User: The target is a polymerase nucleotidyl transferase domain-containing protein from Myxococcota.

Target sequence: MSDATAHTIRPVADEVPANFIERIVDTLHPEQVWLFGSRARGAAGPESDWDFMAILDDDASEEDLDTASVWKRLRDLRLARVEVFTMTRSEFEKWRMSLGTLAEIVTSTGVVVYGR

Starting minibinder: MESYKEKVIKILEKGLENGFKIVIEYKDELKELIRFGGSKEAHFFYSVYLLIELYEETGDEKYKEKLEEVVKKYIKELKKQ

Structure prediction before any mutation:
């Protein structure tokens, strides 16, 4: 089977430590998780952050959409240079085509690393 | 002494005046400062940071033009608060 006939995860997605994704999913129960930033672009060094965007259901709580609350609950990941952001599906779809927004940059440069 | 808004404005103004690459040097300081701002500020600062990186990596002027636009608008909004 060649890569041309299979819809596999991009190579950069395979480099993501599984425990990062597991921790995000267990905490936030997202519909999708995107890797973005320099790691997704292949421009990262060893000290680069891991940047994730968790796309949540539109019923997501205010706590799950509050960056400070998410960062506090995922403090163990932040200590490992992992940054996690959240956005509802509707907000992501609204902005993902508007150049320069975070949603657009995630869409144009990121890779889906979890989907349900 | 200096409020978090004043510090943020100074950093962004350095970017407008001296080229935005200098703003990357303040990334850790900006991360600490946005704890006072909230999710909108966090999303904004990450978009700015990523636009800088995209401009530096690609040389595509669309990123520089968008960056100047959003930074000037944000500074104006902060000064009104």

All structures and binding effects here are computed, not measured.

What do the binder mutations Y46R, E53I and L54Y do?

Expert: This mutant is predicted to be strongly deleterious, so the starting design remains the current lead. In that design, Y46 rests against the target's F36, D51, E83 and F85, while E53 and L54 meet the target's R41 through a salt bridge and packing, respectively. The mutant has no reliable docked arrangement, so the damage cannot be traced to one mutation.

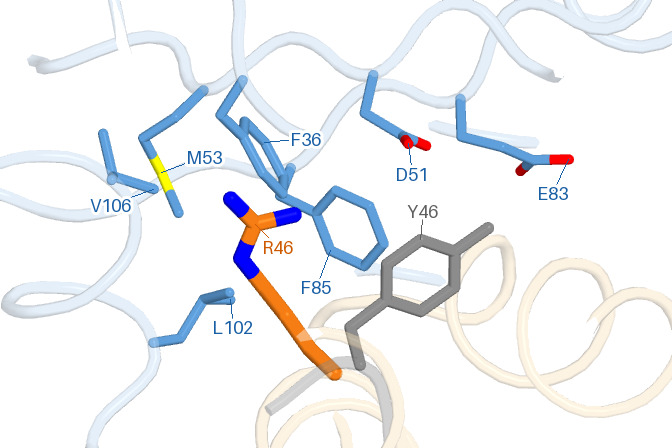
Y46R overlaid on the starting pose near the target's F36, D51, E83 and F85, with the old side chain gray, the new one orange and target residues blue. Throughout, dashed lines are the polar contacts of just the one model drawn; some don't hold up in repeat predictions, and the text doesn't count them.

User: What about R35D, A42F and H43L?

Expert: They come out far behind in the prediction. F42 reaches the target's W71 and F85, but L43 gives up the histidine's contacts with T86 and L102, and D35 finds no lasting partner. The binder's S39 also loses its hydrogen bonds to the backbone of the target's L65 and T67, perhaps because the bulky ring shifts helix 3.

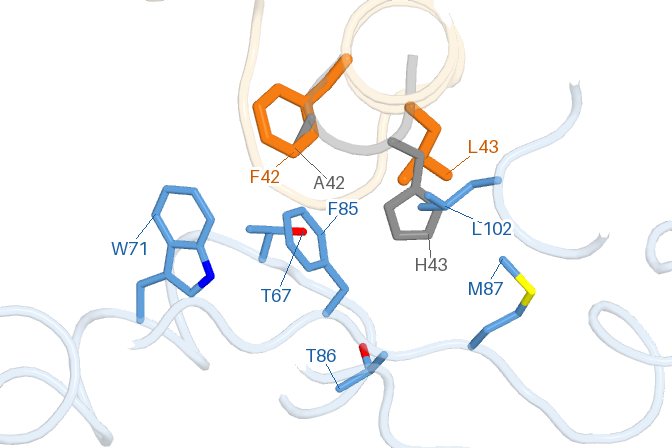
A42F and H43L with the target's T67, W71, F85, T86 and L102.

User: How do R35K, S39T and A42I fare?

Expert: The combination is predicted to be beneficial and becomes the current lead. T39 keeps the hydroxyl, and with it the hydrogen bonds to the target's L65 and T67. I42 extends beyond T67 to the target's W71, which K35 also touches, although the binder's I34 lets go of it. Better coverage of that aromatic ring may explain the gain.

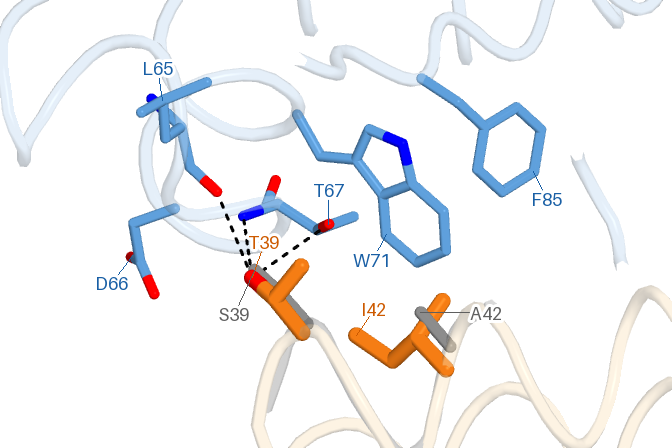
S39T and A42I with the target's L65, T67, W71 and F85.

User: And F36H, L50Q and L51M on top of that?

Expert: This mutant is predicted to bind better, and it takes over as the current lead. Q50 keeps the leucine's contacts with the target's F36 and I105 while its amide adds a hydrogen bond to R41. M51 stays against the target's G100 but leaves I105, and the binder's S47 gains a hydrogen bond to the G100 backbone. Binder position 36 has no lasting target contact either way, which points tentatively to the helix 3 mutations.

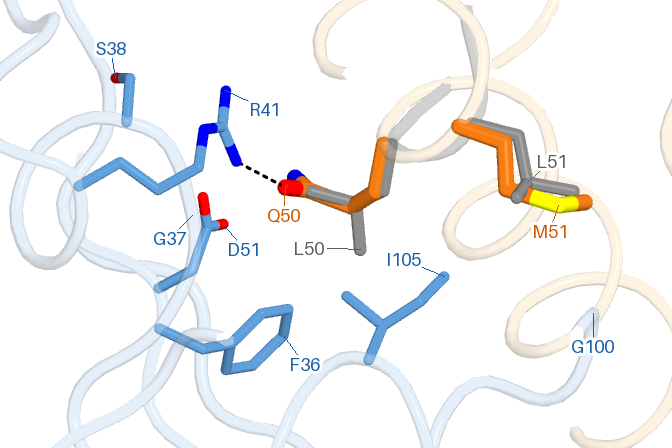
L50Q and L51M with the target's F36, R41, G100 and I105.

User: What happens with T39V, I42W and L54Q?

Expert: They are computed to be highly unfavorable. Valine has threonine's shape without its hydroxyl, so position 39 loses its hydrogen bonds and only grazes the target. Despite its size, W42 lacks the contact I42 makes with the target's F85 in the current lead, and Q54 loses the target's T109.

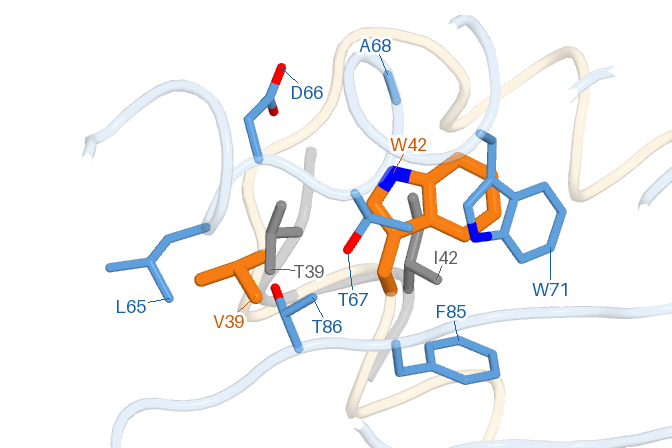
I42W and T39V with the target's L65, T67, W71 and F85.

User: What if the mutations are K35R, I42A and S47A?

Expert: The prediction is neutral, and the current lead stays. A42 retreats from the target's W71 and F85, while A47 loses the hydrogen bond to G100 but still nestles against T101 and L102. R35, like the lysine, sits near the target's positive R78. A regained hydrogen bond from the binder's H43 to the target's T86 backbone may offset the losses.

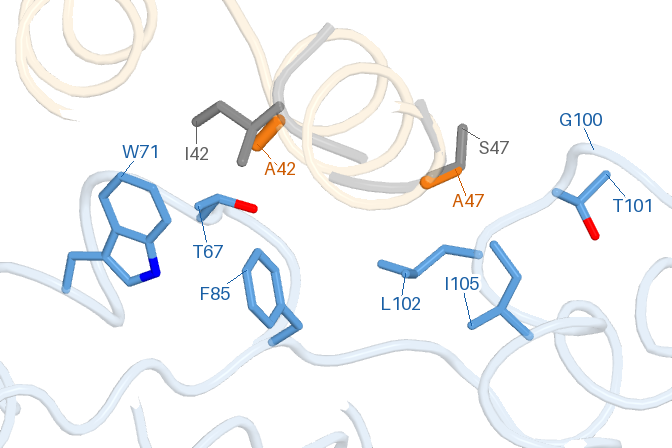
S47A and I42A with the target's W71, F85, G100, T101 and L102.

User: How about T39I, E53L and K62E?

Expert: That mutant is predicted to bind worse. I39 touches the target's L65 but cannot hydrogen-bond through its side chain, and L53 cannot form the salt bridge with the target's R41. On helix 4, E62 nearly loses the lysine's contact with the target's L99. Each loss could contribute.

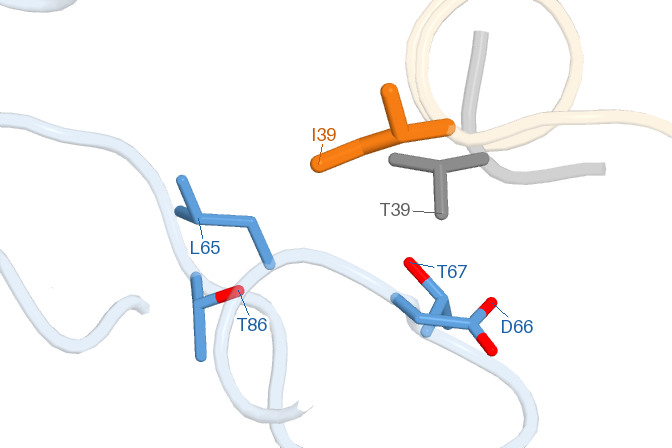
T39I with the target's L65, D66, T67 and T86.

User: What do M51Q, E53Y and K66R give?

Expert: A strongly deleterious prediction. In the current lead, M51 and K66 lie against the target's L99–G100 loop, and E53 pairs with the target's R41. Tyrosine removes that negative charge and glutamine makes position 51 more polar, but the mutant's placement is too uncertain to say which matters.

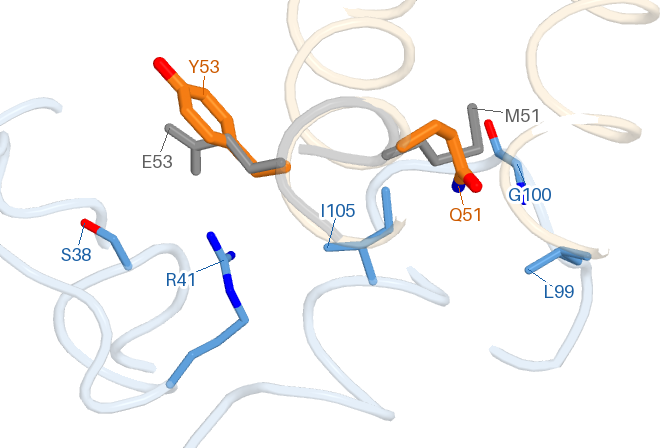
E53Y and M51Q overlaid on the current lead's pose near the target's R41, L99 and G100.

User: And I42V, H43V and K66Y?

Expert: These come out behind in the prediction. The shorter V42 no longer reaches the target's F85, V43 keeps L102, and Y66 trades packing against L99 for a hydrogen bond to its backbone. The binder's T39 also shifts, losing its bond to the target's L65 backbone and gaining one to D66. Since A42 also lacks F85 in a neutral mutant, that loss alone is an unlikely explanation.

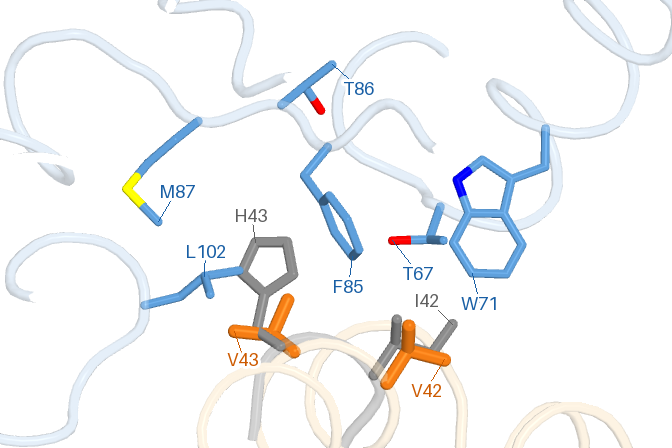
I42V and H43V with the target's T67, W71, F85 and L102.

User: What is the effect of K27E, Q50L and E53D?

Expert: They are predicted to be neutral, so none is carried forward. D53, though shorter, preserves the salt bridge with the target's R41. L50 still covers the target's F36 and I105 without the hydrogen bond to R41. E27 turns a salt bridge with the target's D49 into a meeting of like charges, suggesting that this helix 2 pairing is dispensable.

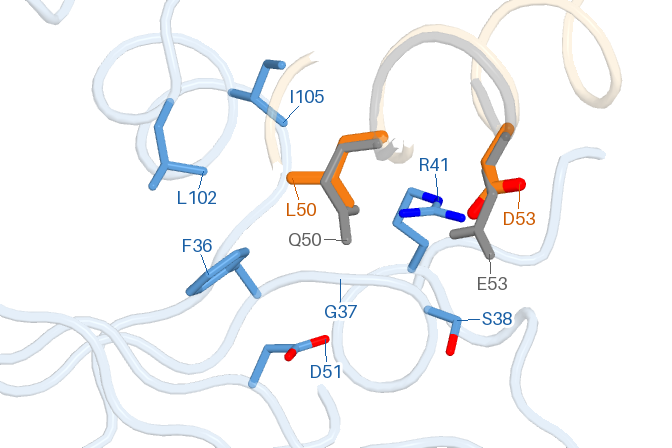
Q50L and E53D with the target's F36, R41 and I105.

User: How do K35R, L54F and E57D compare with the current lead?

Expert: They come out level in the prediction. F54 contacts the target's R41 and T109 as leucine does, D57 keeps the salt bridge with R41, and R35 remains near R78. The binder's K62 gains polar bonds to the target's E104 and S108, while S47 loses its bond to G100. The current lead is unchanged.

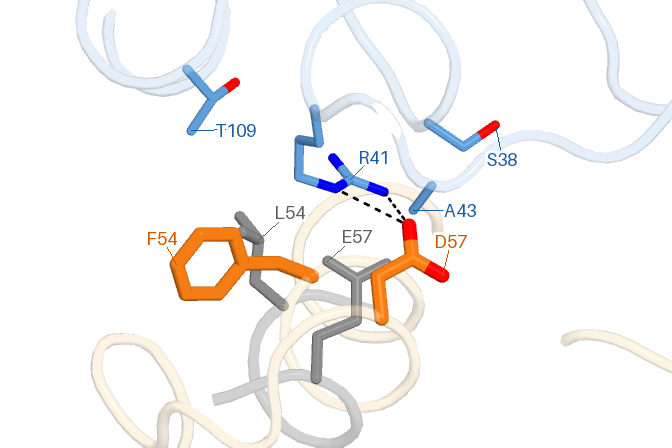
L54F and E57D with the target's R41, A43 and T109.

User: What about I42L, Q50R and K62A?

Expert: This mutant is predicted to bind much worse. R50 forms a salt bridge with the target's D51 but gives up F36 and the hydrogen bond to R41, and its charge may sit poorly beside that arginine. L42 retains only the target's T67, and A62 loses L99. The new ion pair apparently does not make up for these losses.

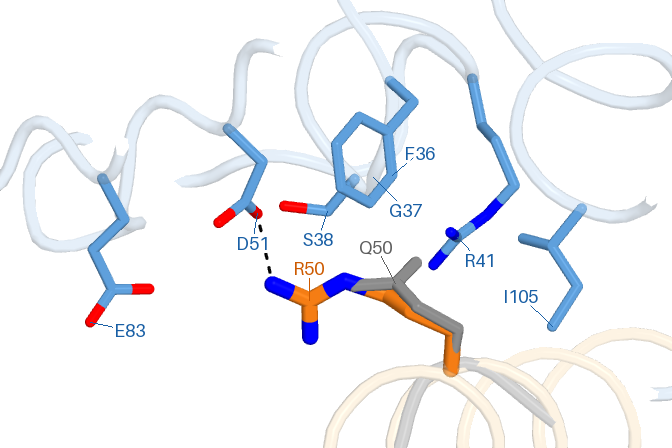
Q50R with the target's F36, R41, D51 and I105.

User: And I42R, Y46N and E57Q?

Expert: Together they are computed to be neutral and are not kept. R42 swaps the target's W71 and F85 for A68 while staying on T67. N46 keeps F85 and L102 but loses the tyrosine's contacts with W71 and E83. Q57 replaces the salt bridge to the target's R41 with a hydrogen bond. The contacts do not explain why this costs so little.

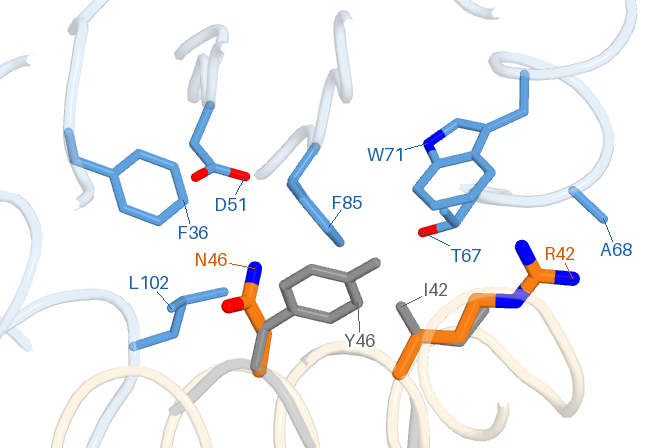
Y46N and I42R with the target's T67, A68, W71, F85 and L102.

User: What do S47D, L54F and Y63D do?

Expert: They are predicted to be very deleterious. D47 loses the serine's hydrogen bond and presses a charge against the target's G100, T101, L102 and I105, a largely nonpolar patch. D63 loses the target's L99, as do the binder's K62 and K66. F54 drops the target's T109, but it is tolerated in another mutant, so the aspartates are the likelier cause.

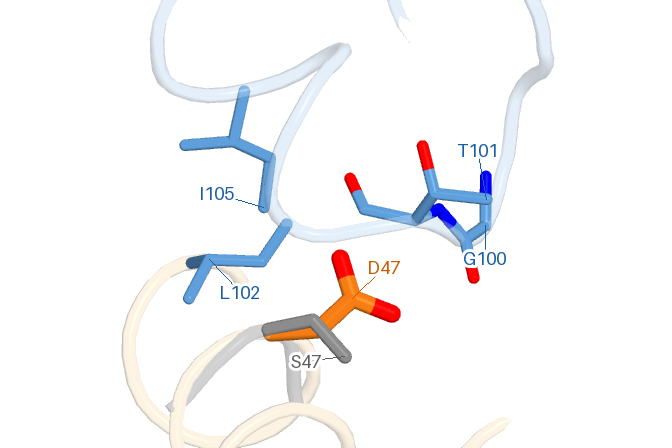
S47D with the target's G100, T101, L102 and I105.

User: How do K31W, H43F and Y46L turn out?

Expert: The mutant is predicted to bind about as well as the current lead, which stays. W31 exchanges salt bridges with the target's D49 and E83 for contact with W71. F43 spreads from the target's L102 onto M53, F85 and M87, while L46 keeps F85 and L102, adds F36, and leaves W71 and E83. New hydrophobic contact may balance the lost polar bonds.

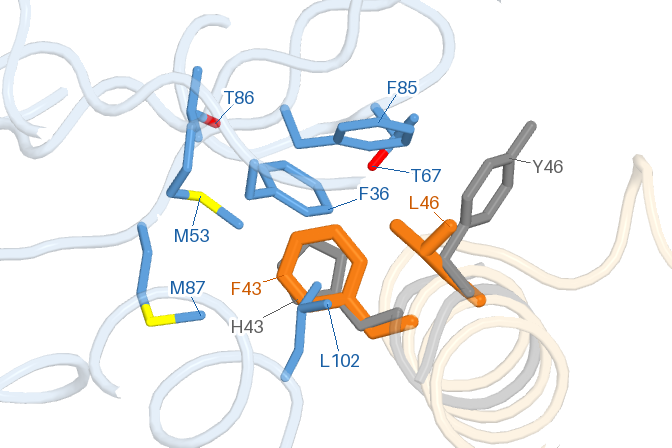
H43F and Y46L with the target's F36, M53, F85, M87 and L102.

User: What about Y46N, M51G and E57Q?

Expert: This set falls far behind in the prediction. N46 and Q57 behave much as they do in the neutral mutant with I42R, which casts suspicion on M51G. Glycine removes the side chain lying against the target's G100 and may destabilize helix 3. The binder's S47 and K66 also lose their hold on the target's L99–G100 loop.

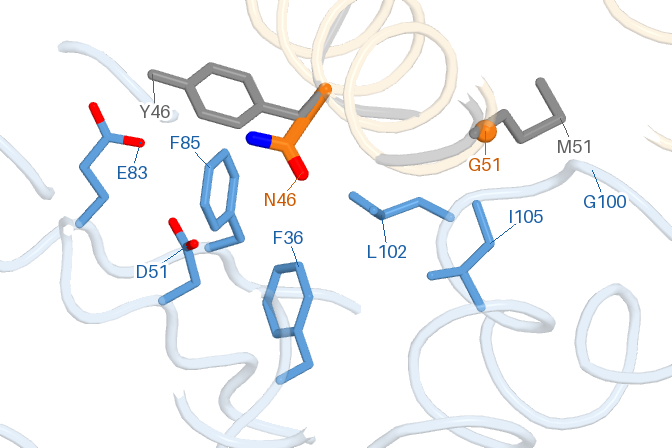
Y46N and M51G with the target's F85, G100, L102 and I105.

User: And T39S, Q50L and K64L?

Expert: Their predicted effect is neutral, leaving the current lead in place. S39 makes the same hydrogen bonds to the target's L65 and T67 as threonine, so the hydroxyl seems to be what counts. L50 again keeps the target's F36 and I105 without bonding to R41. Neither residue at binder position 64 makes lasting target contact.

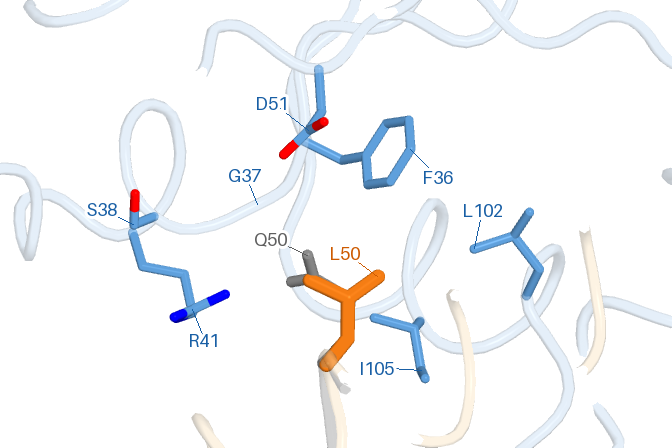
Q50L with the target's F36, R41 and I105.

User: What happens with M51W, E53R and L54F?

Expert: The result is computed to be strongly unfavorable. W51 loses the target's G100 and finds no replacement. R53 puts a positive charge where the target's R41 had an acidic partner, and it only brushes the surface. F54 keeps R41 but loses T109. Charge repulsion and a poor fit at position 51 are both plausible causes.

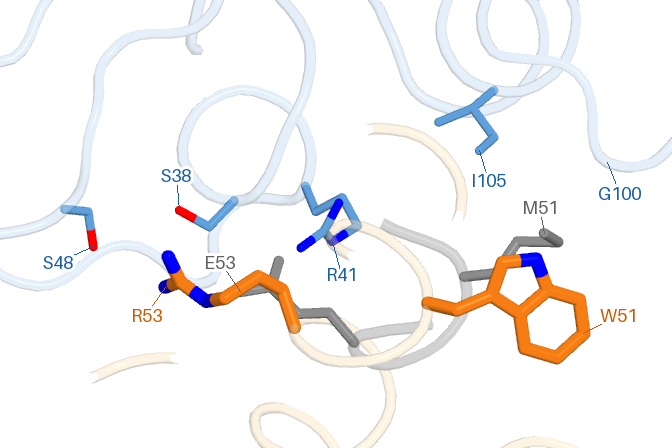
M51W and E53R with the target's S38, R41 and G100.

User: How about T39S, Q50L and M51L?

Expert: This mutant is predicted to bind worse. S39 and L50 keep the contacts they have in the neutral mutant with K64L, so M51L is the likeliest cause. L51 touches the target's I105 as well as G100, yet the binder's S47 loses its hydrogen bond to G100 and L54 loses R41. Unbranched methionine may let helix 3 settle more comfortably.

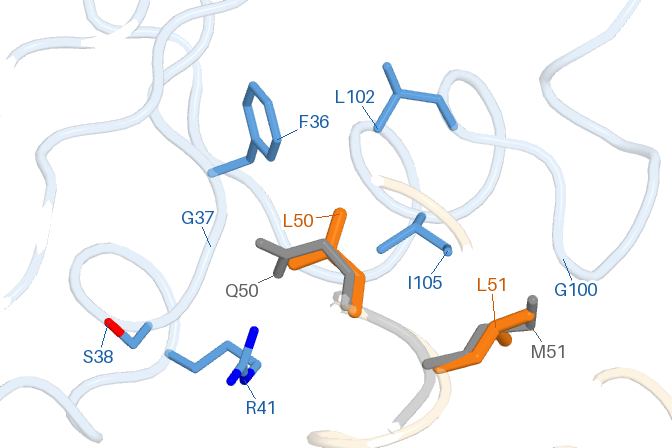
Q50L and M51L with the target's F36, R41, G100 and I105.

User: Which design is best overall, and what does this target want?

Expert: The best is the current lead, carrying R35K, F36H, S39T, A42I, L50Q and L51M. It is predicted to bind better than the starting design, with a confidently modelled interface.

Final sequence: MESYKEKVIKILEKGLENGFKIVIEYKDELKELIKHGGTKEIHFFYSVYQMIELYEETGDEKYKEKLEEVVKKYIKELKKQ

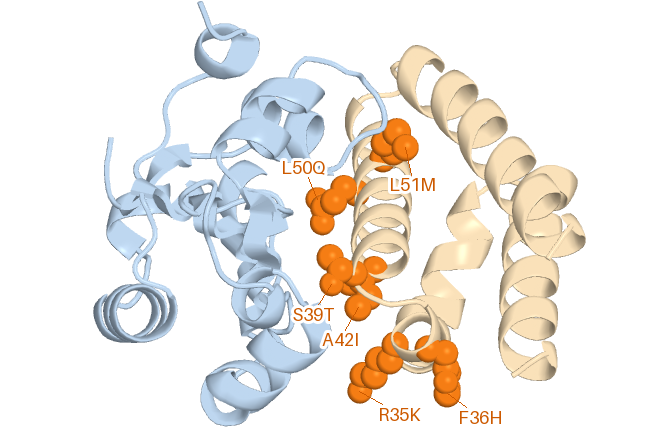
The final complex, with the target pale blue, the binder pale orange and side chains that differ from the start as orange spheres.

Binder helix 3 carries most of the interface, and because the mutations come in groups, its preferences are inferences. The predictions favor serine or threonine at 39 to hydrogen-bond with the target's L65 and T67, and glutamate or aspartate at 53 facing the target's R41. Along the target's G100–I105 stretch, they favor a small, uncharged residue at 47, glutamine or leucine at 50, and methionine at 51.

I42 and Y46 cover the target's W71 and F85, though both tolerate some replacements. So do binder positions 54 and 57 beside R41, and the helix 2 salt bridges appear expendable. Helix 4 is best kept against the target's L99, since mutants that lose much of this contact fare poorly in the predictions.

The predictions argue against nonpolar residues at 39, large aromatic rings at 42, aspartate at 47 or 63, arginine at 50, glycine, glutamine or tryptophan at 51, and any loss of the negative charge at 53.